Biochemist: The target is an ABM domain-containing protein from Sordariales, or possibly one domain of it: MKFLALFLSTLLPFSNALGSRSTSASPYGVSLQATIQVAPENATRFIEIAKPIVAVPLCHFFELYQSLEDPGVISWVENWDATAEWLVNVQLPKEYYKGYLEATEPMYIRPREMKIVNRVGPPFAFYKSWNREA

The starting design is a 77-residue minibinder: LKELLNTTDEAIEALIDVARNGGTTQELKDILEVLEEKYEESKAAGDETKVAQEDTAIGMTKDFIKDYEAEERAAAQ

Predicted structure:
Amino acid sequence: MKFLALFLSTLLPFSNALGSRSTSASPYGVSLQATIQVAPENATRFIEIAKPIVAVPLCHFFELYQSLEDPGVISWVENWDATAEWLVNVQLPKEYYKGYLEATEPMYIRPREMKIVNRVGPPFAFYKSWNREA
Amino acid sequence: LKELLNTTDEAIEALIDVARNGGTTQELKDILEVLEEKYEESKAAGDETKVAQEDTAIGMTKDFIKDYEAEERAAAQ
């Protein structure tokens, strides 16, 4: 019962994003930014379960972060060549997320935090390669 | 492709490679076959982490195959 209520509350922000045109669509797409918290001993298992999700085709950047203060606090950024409306209405409802969500949501100590924002674009989108031989 | 994929991690990395760099419907079907085999092995072994990984990867691979086949049919018209 409690997990069902938490699951439903995390879906409400998507409804608001769908019904609003408060910001113009970016030609550079959107970023989905999320933070979750699991018990520290479950952090590695969460990351392993999440690994297949990076295979989504329109997601052209994915990076996962782990808190220095609490290894159970994990956050990530997903940059999409898509509109927020497409992401919410087409991508996020994909059935293959259901297995991932069912496996990971019982691990959460508190509800997932999630927001979708416009990408501002160049010069504020830069990723520098480094010398792999070093 | 199937003879190169011996573990769950290798199959998932192949799926990621197809998603990022492109691939063929047959490559996706080969990846799916390996993932389904590993899923049954992981269930039998009680490896809940691998089962969850494999379940998600299977769902994604099937969805990609559906999309690739739909594109092939549209292109044939």

Where do they meet?

Structural biologist: Binder helices 1 and 3 cover a largely nonpolar target patch: helical I49, P52, I53, V54 and A55, then loop residues V56 and P57. The target's Y96, Y97, Y100 and A103 lie alongside, with charged R45, E48, K51 and K94 around the edge. Every structure here, and every gain, loss or tie, is computed rather than measured.

Biochemist: With the starting binder as the reference, what do I16Y, Q53Y and A57L do?

Structural biologist: Predicted affinity falls sharply. Binder Y16 adds a hydrogen bond to the target's K51 backbone, but Y53 gives up one to the E48 backbone. Binder I12 loses target K51 and P52, and E13 loses its salt bridge to K51. The added bulk may push helix 1 out of place.

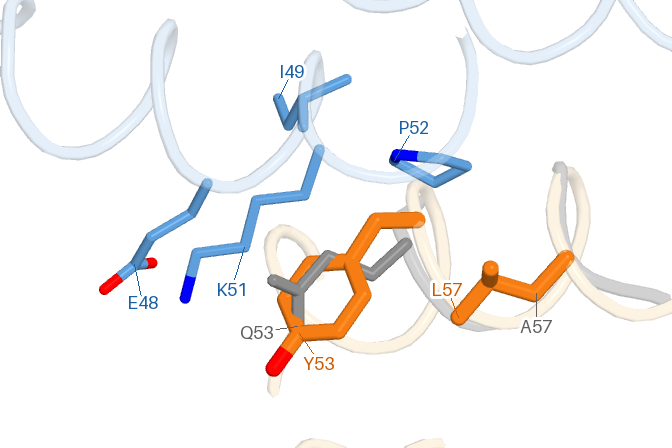
Q53Y and A57L near target E48, I49, K51 and P52, with old side chains gray, new ones orange and target residues blue. Dashes in these pictures mark polar contacts in a single prediction; the text goes by what most predictions agree on, which may be fewer bonds.

Biochemist: What about A19D, M60H and F64W?

Structural biologist: They are predicted to weaken binding greatly. Binder M60 lies across target P52, I53, A55, V56 and Y96; histidine keeps Y96 but trades the other nonpolar contacts for backbone hydrogen bonds. Binder D19 puts a charge against target A55, while W64 adds V56. Burying polar groups is a plausible cost.

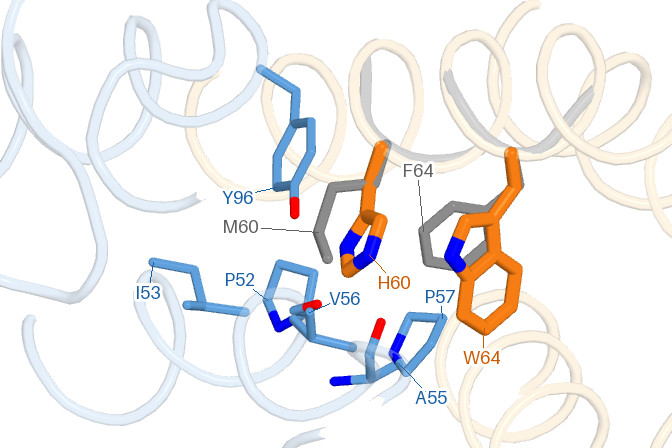
M60H and F64W beside target P52, I53, A55, V56, P57 and Y96.

Biochemist: And E13D, L15F and T56H?

Structural biologist: Predicted affinity falls. Binder D13 keeps the salt bridge and F15 still meets target A55. Binder H56 reaches target A50 and Y100, moving its backbone hydrogen bond from Y100 to I49. Binder M60 loses target V56 and F64 loses A55, which may outweigh that reach.

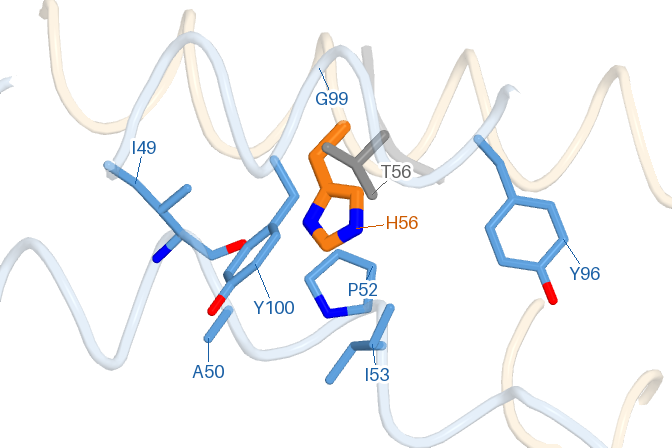
T56H among target I49, A50, P52, I53 and Y100.

Biochemist: What does I16V do alone?

Structural biologist: Predicted affinity holds steady, so the reference stays. Valine, in helix 1, touches target V54 and A55 just as isoleucine does, suggesting that the extra carbon is dispensable. The binder's E13 salt bridge disappears, while its R20 finds the target's V54 backbone.

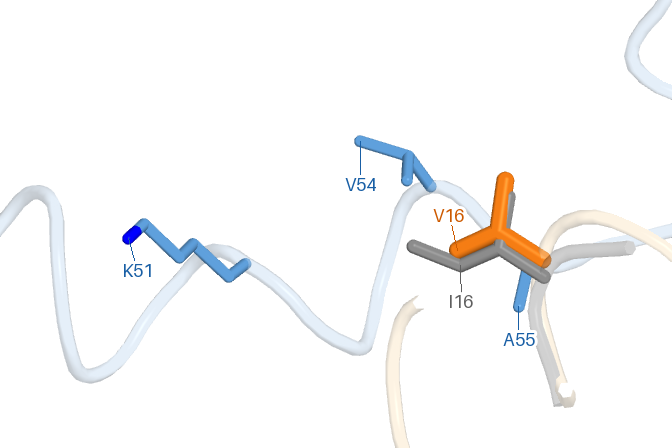
I16V next to target K51, V54 and A55.

Biochemist: How do L15M, A19S and T56F fare?

Structural biologist: They are predicted to strengthen binding, and this design becomes the reference. In helix 3, F56 gives up threonine's hydrogen bond but extends beyond target P52 and I53 to A50, Y96 and Y100, a good setting for a nonpolar ring. Binder M15 adds target P52, S19 hydrogen-bonds to the A55 backbone, and D67 pairs with K94. Any of these could contribute.

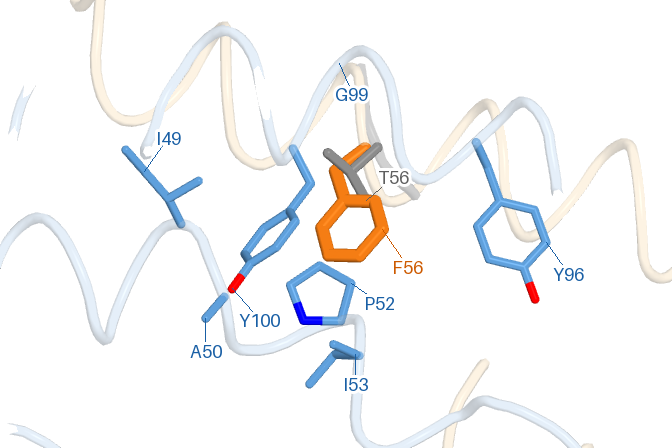
T56F among target A50, P52, I53, Y96 and Y100.

Biochemist: What happens with M60G?

Structural biologist: Predicted affinity drops. Methionine's spread over the target patch shrinks to a glancing contact with Y96. Glycine probably leaves a cavity, and it is also a poor helix former.

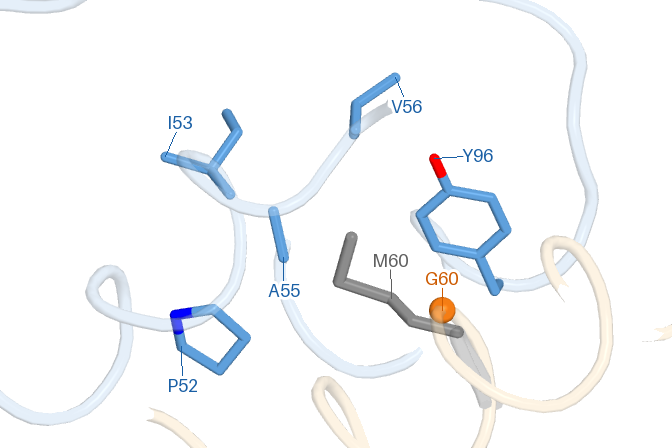
M60G facing target P52, I53, A55, V56 and Y96.

Biochemist: And S19K, A52V and F56Y?

Structural biologist: A large fall in predicted affinity follows. Binder K19 abandons the hydrogen bond to target A55 and rests against P57. Binder V52 gains target A103, and Y56 swaps A50 for Y97. The D67 salt bridge to target K94 also goes. Lysine may be too long here, or the hydroxyl unwelcome; the effects cannot be separated.

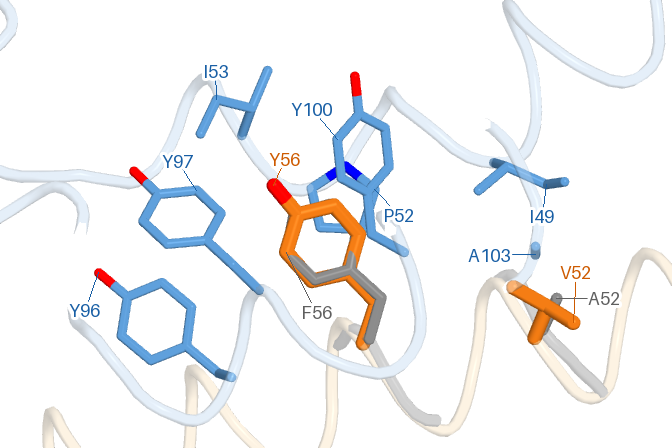
F56Y and A52V with target I49, P52, I53, Y96, Y97, Y100 and A103.

Biochemist: What of D9M, S19T and A57S?

Structural biologist: Predicted affinity falls steeply. Binder M9 leans on target K51, T19 keeps the hydrogen bond to A55 but loses the snug contact, and S57 brings a hydroxyl to nonpolar P52. These modest changes hardly explain so large a loss.

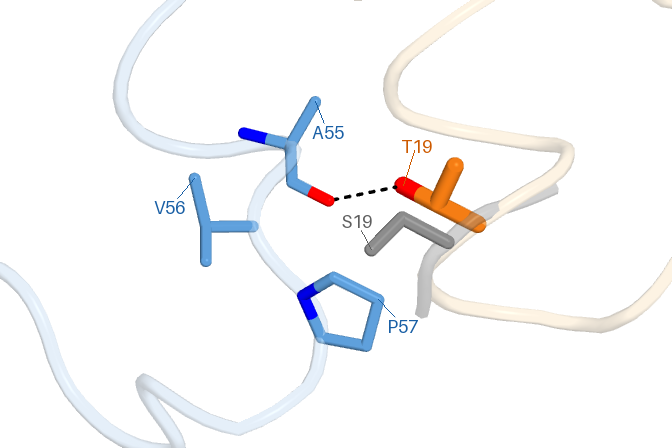
S19T beside target A55, V56 and P57.

Biochemist: Suppose the substitutions are M15L, I16K and F56M.

Structural biologist: Predicted affinity is about the same, and the reference stands. Binder M56 covers the same target residues as phenylalanine, and K16 keeps V54 and A55, presumably through its hydrocarbon stem. Binder L15 lets go of target P52.

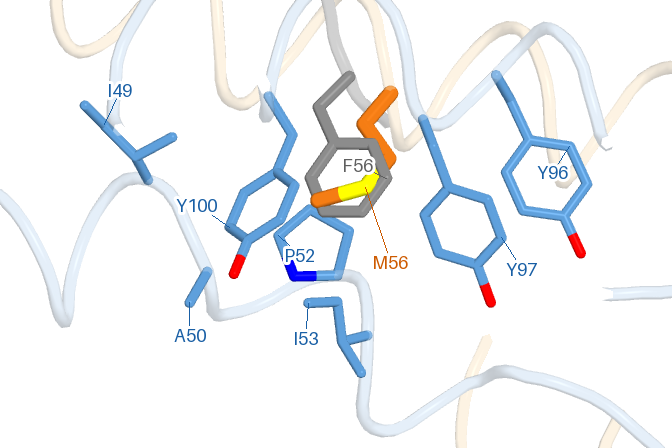
F56M among target A50, P52, I53, Y96 and Y100.

Biochemist: What about I12K, F56Q and D63L?

Structural biologist: They are predicted to weaken binding severely, and the complex cannot be placed reliably, so the new contacts are unknown. In the reference, binder I12 covers target K51 and P52, F56 lies by the tyrosines, and D63 pairs with K94. Each substitution removes the chemistry suited to that role.

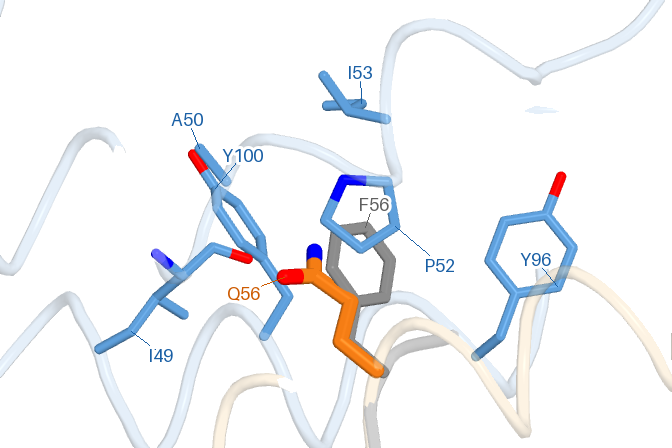
F56Q laid onto the earlier design's pose, near target P52, I53, Y96 and Y100.

Biochemist: And F56Q by itself?

Structural biologist: Predicted affinity falls, though less drastically. Glutamine hydrogen-bonds to the backbones of target Y96 and Y100, but loses the ring's nonpolar contact with A50 and Y96; binder D67 also parts from target K94. Hydrogen bonds apparently cannot replace that coverage. The milder loss suggests that I12K, D63L or both added to the previous one.

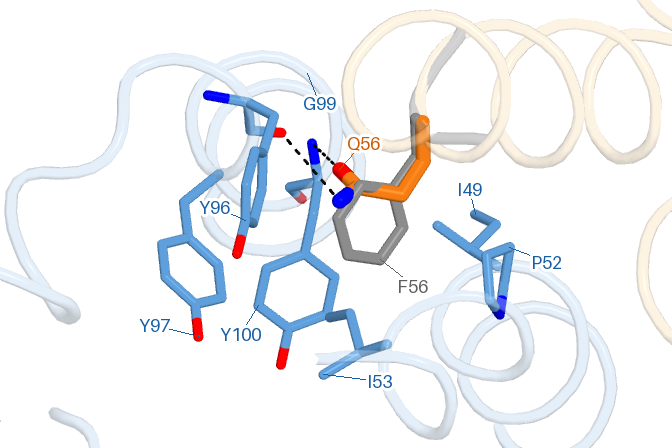
F56Q among target P52, I53, Y96 and Y100.

Biochemist: What does A57V do?

Structural biologist: It leaves predicted affinity essentially unchanged and is not kept. Valine meets only target P52, as alanine does, while binder M15 slips off P52 and A55. The extra bulk seems to buy nothing.

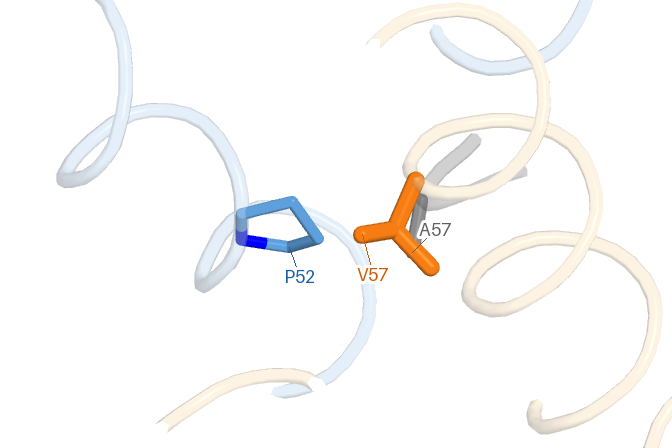
A57V against target P52.

Biochemist: How about F56V, D63E and F64N?

Structural biologist: These are predicted to weaken binding. Binder V56 no longer reaches target A50 or Y96, and N64 leaves P57 and only grazes A55. Neither E63 nor D67 of the binder now pairs with target K94. Reduced coverage and lost charge pairing could both matter.

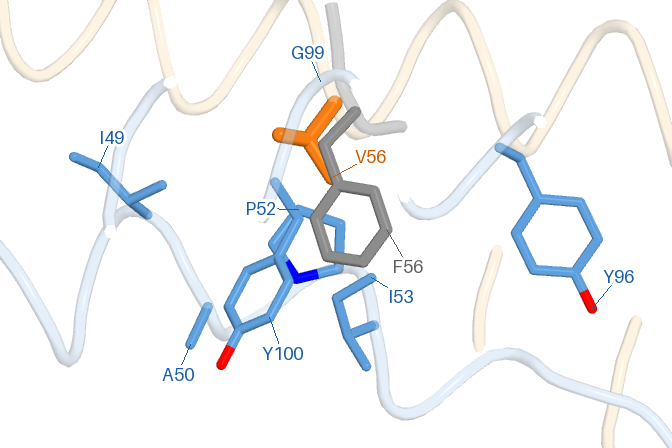
F56V among target A50, P52, I53, Y96 and Y100.

Biochemist: And M60I?

Structural biologist: Predicted affinity rises, making this the new reference. Isoleucine keeps target P52, V56 and Y96 while giving up I53 and A55, and binder F56 gains Y97. The D67 salt bridge goes, so extra contacts are not the explanation. Perhaps a stiffer nonpolar side chain fits with less loss of freedom.

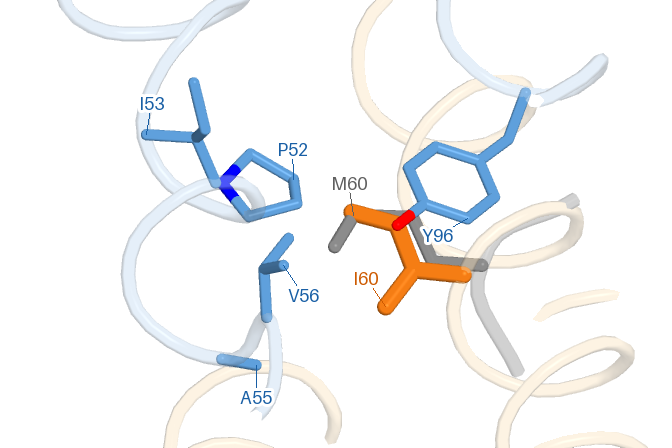
M60I facing target P52, I53, A55, V56 and Y96.

Biochemist: What do I16K, Q53M and F56H do?

Structural biologist: Predicted affinity goes down. Binder H56 loses target A50, I53 and Y97, and M53 gains K51 but forfeits the hydrogen bond to the E48 backbone. Binder K16 keeps isoleucine's partners, so I suspect the helix 3 substitutions more.

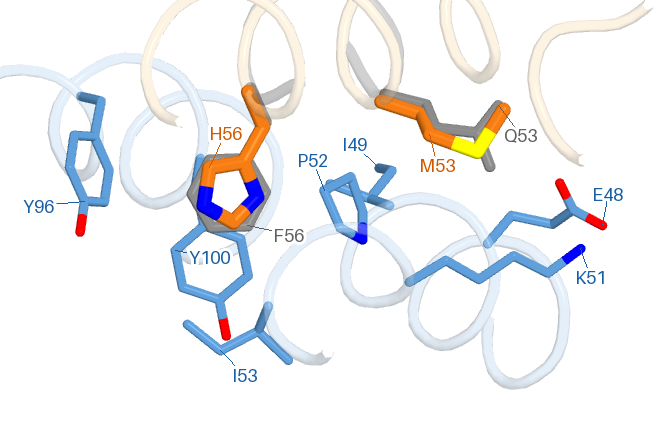
F56H and Q53M with target E48, K51, P52, I53, Y96 and Y100.

Biochemist: What about F56M alone?

Structural biologist: Predicted affinity hardly moves, so phenylalanine stays. Methionine retains all the ring's target partners except Y97, and binder K50 gains a salt bridge to target E48. Nonpolar reach seems to matter more than aromaticity.

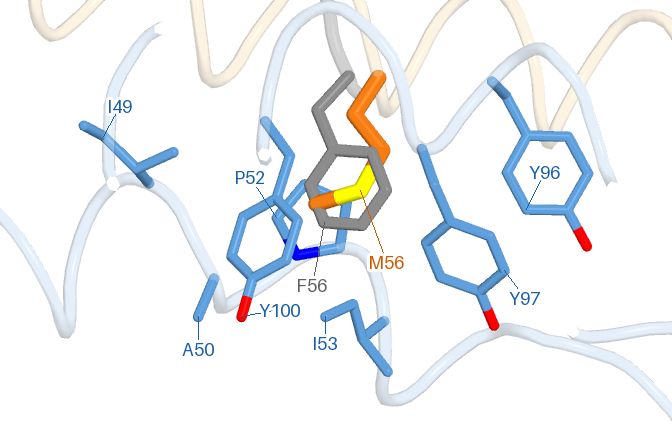
F56M among target A50, P52, I53, Y96, Y97 and Y100.

Biochemist: And I12F, S19Y and F56V?

Structural biologist: They are predicted to weaken binding substantially. Binder F12 keeps target K51 and P52, but Y19 moves to P57 and loses the hydrogen bond to A55. Binder V56 falls short of target A50, Y96 and Y97. Too much bulk at binder position 19 and too little at 56 is one reading.

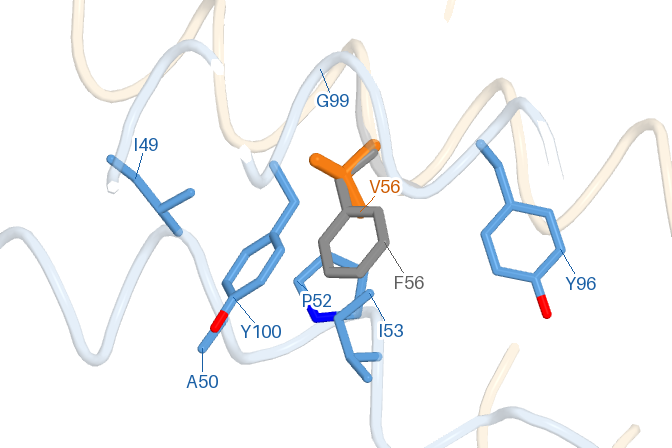
F56V with target A50, P52, I53, Y96 and Y100.

Biochemist: What happens with I16K, A52I and F64Q?

Structural biologist: Predicted affinity rises, and this design becomes the reference. Binder I52 extends from target I49 to A103, adding nonpolar coverage. Binder K16 keeps target V54 but not A55, and Q64 still meets P57. Binder D9 replaces E13 as the partner of target K51, though it nears the like charge of E48, and T49 hydrogen-bonds to R45. Isoleucine's reach may help, but valine also reached A103 in a design that fared badly, and nothing isolates it.

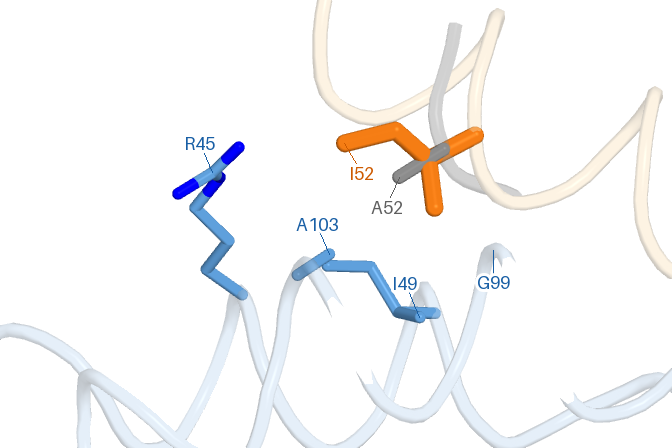
A52I near target R45, I49, G99 and A103.

Biochemist: Which design is best overall?

Structural biologist: That one, with a confidently modelled interface and predicted affinity far above the start. It carries L15M, I16K, A19S, A52I, T56F, M60I and F64Q: LKELLNTTDEAIEAMKDVSRNGGTTQELKDILEVLEEKYEESKAAGDETKVIQEDFAIGITKDQIKDYEAEERAAAQ

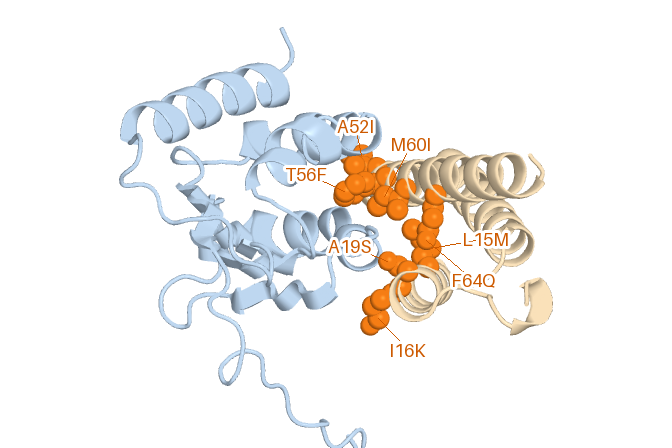
The final complex, with the target pale blue, the binder pale orange and side chains that differ from the start as orange spheres.

Biochemist: So what does this target want from a binder?

Structural biologist: The predictions favor nonpolar coverage around the target's P52 and tyrosines, chiefly from binder positions 56 and 60. At 56, phenylalanine and methionine do about equally well, and glutamine does worse. At 60, isoleucine beats methionine, which beats glycine.

The other preferences rest mostly on combined substitutions and are less certain. They favor isoleucine at binder positions 12 and 52, serine at 19 and glutamine at 53 to hydrogen-bond with the target backbone, and acidic residues facing target K51 and K94. Alanine or valine suits binder position 57, position 16 accepts isoleucine, valine or lysine, and 64 need not be aromatic.

They argue against polar or short side chains at binder positions 56 and 60, and against anything larger than serine at 19. New hydrogen bonds appear to be poor compensation for uncovering the target's nonpolar patch.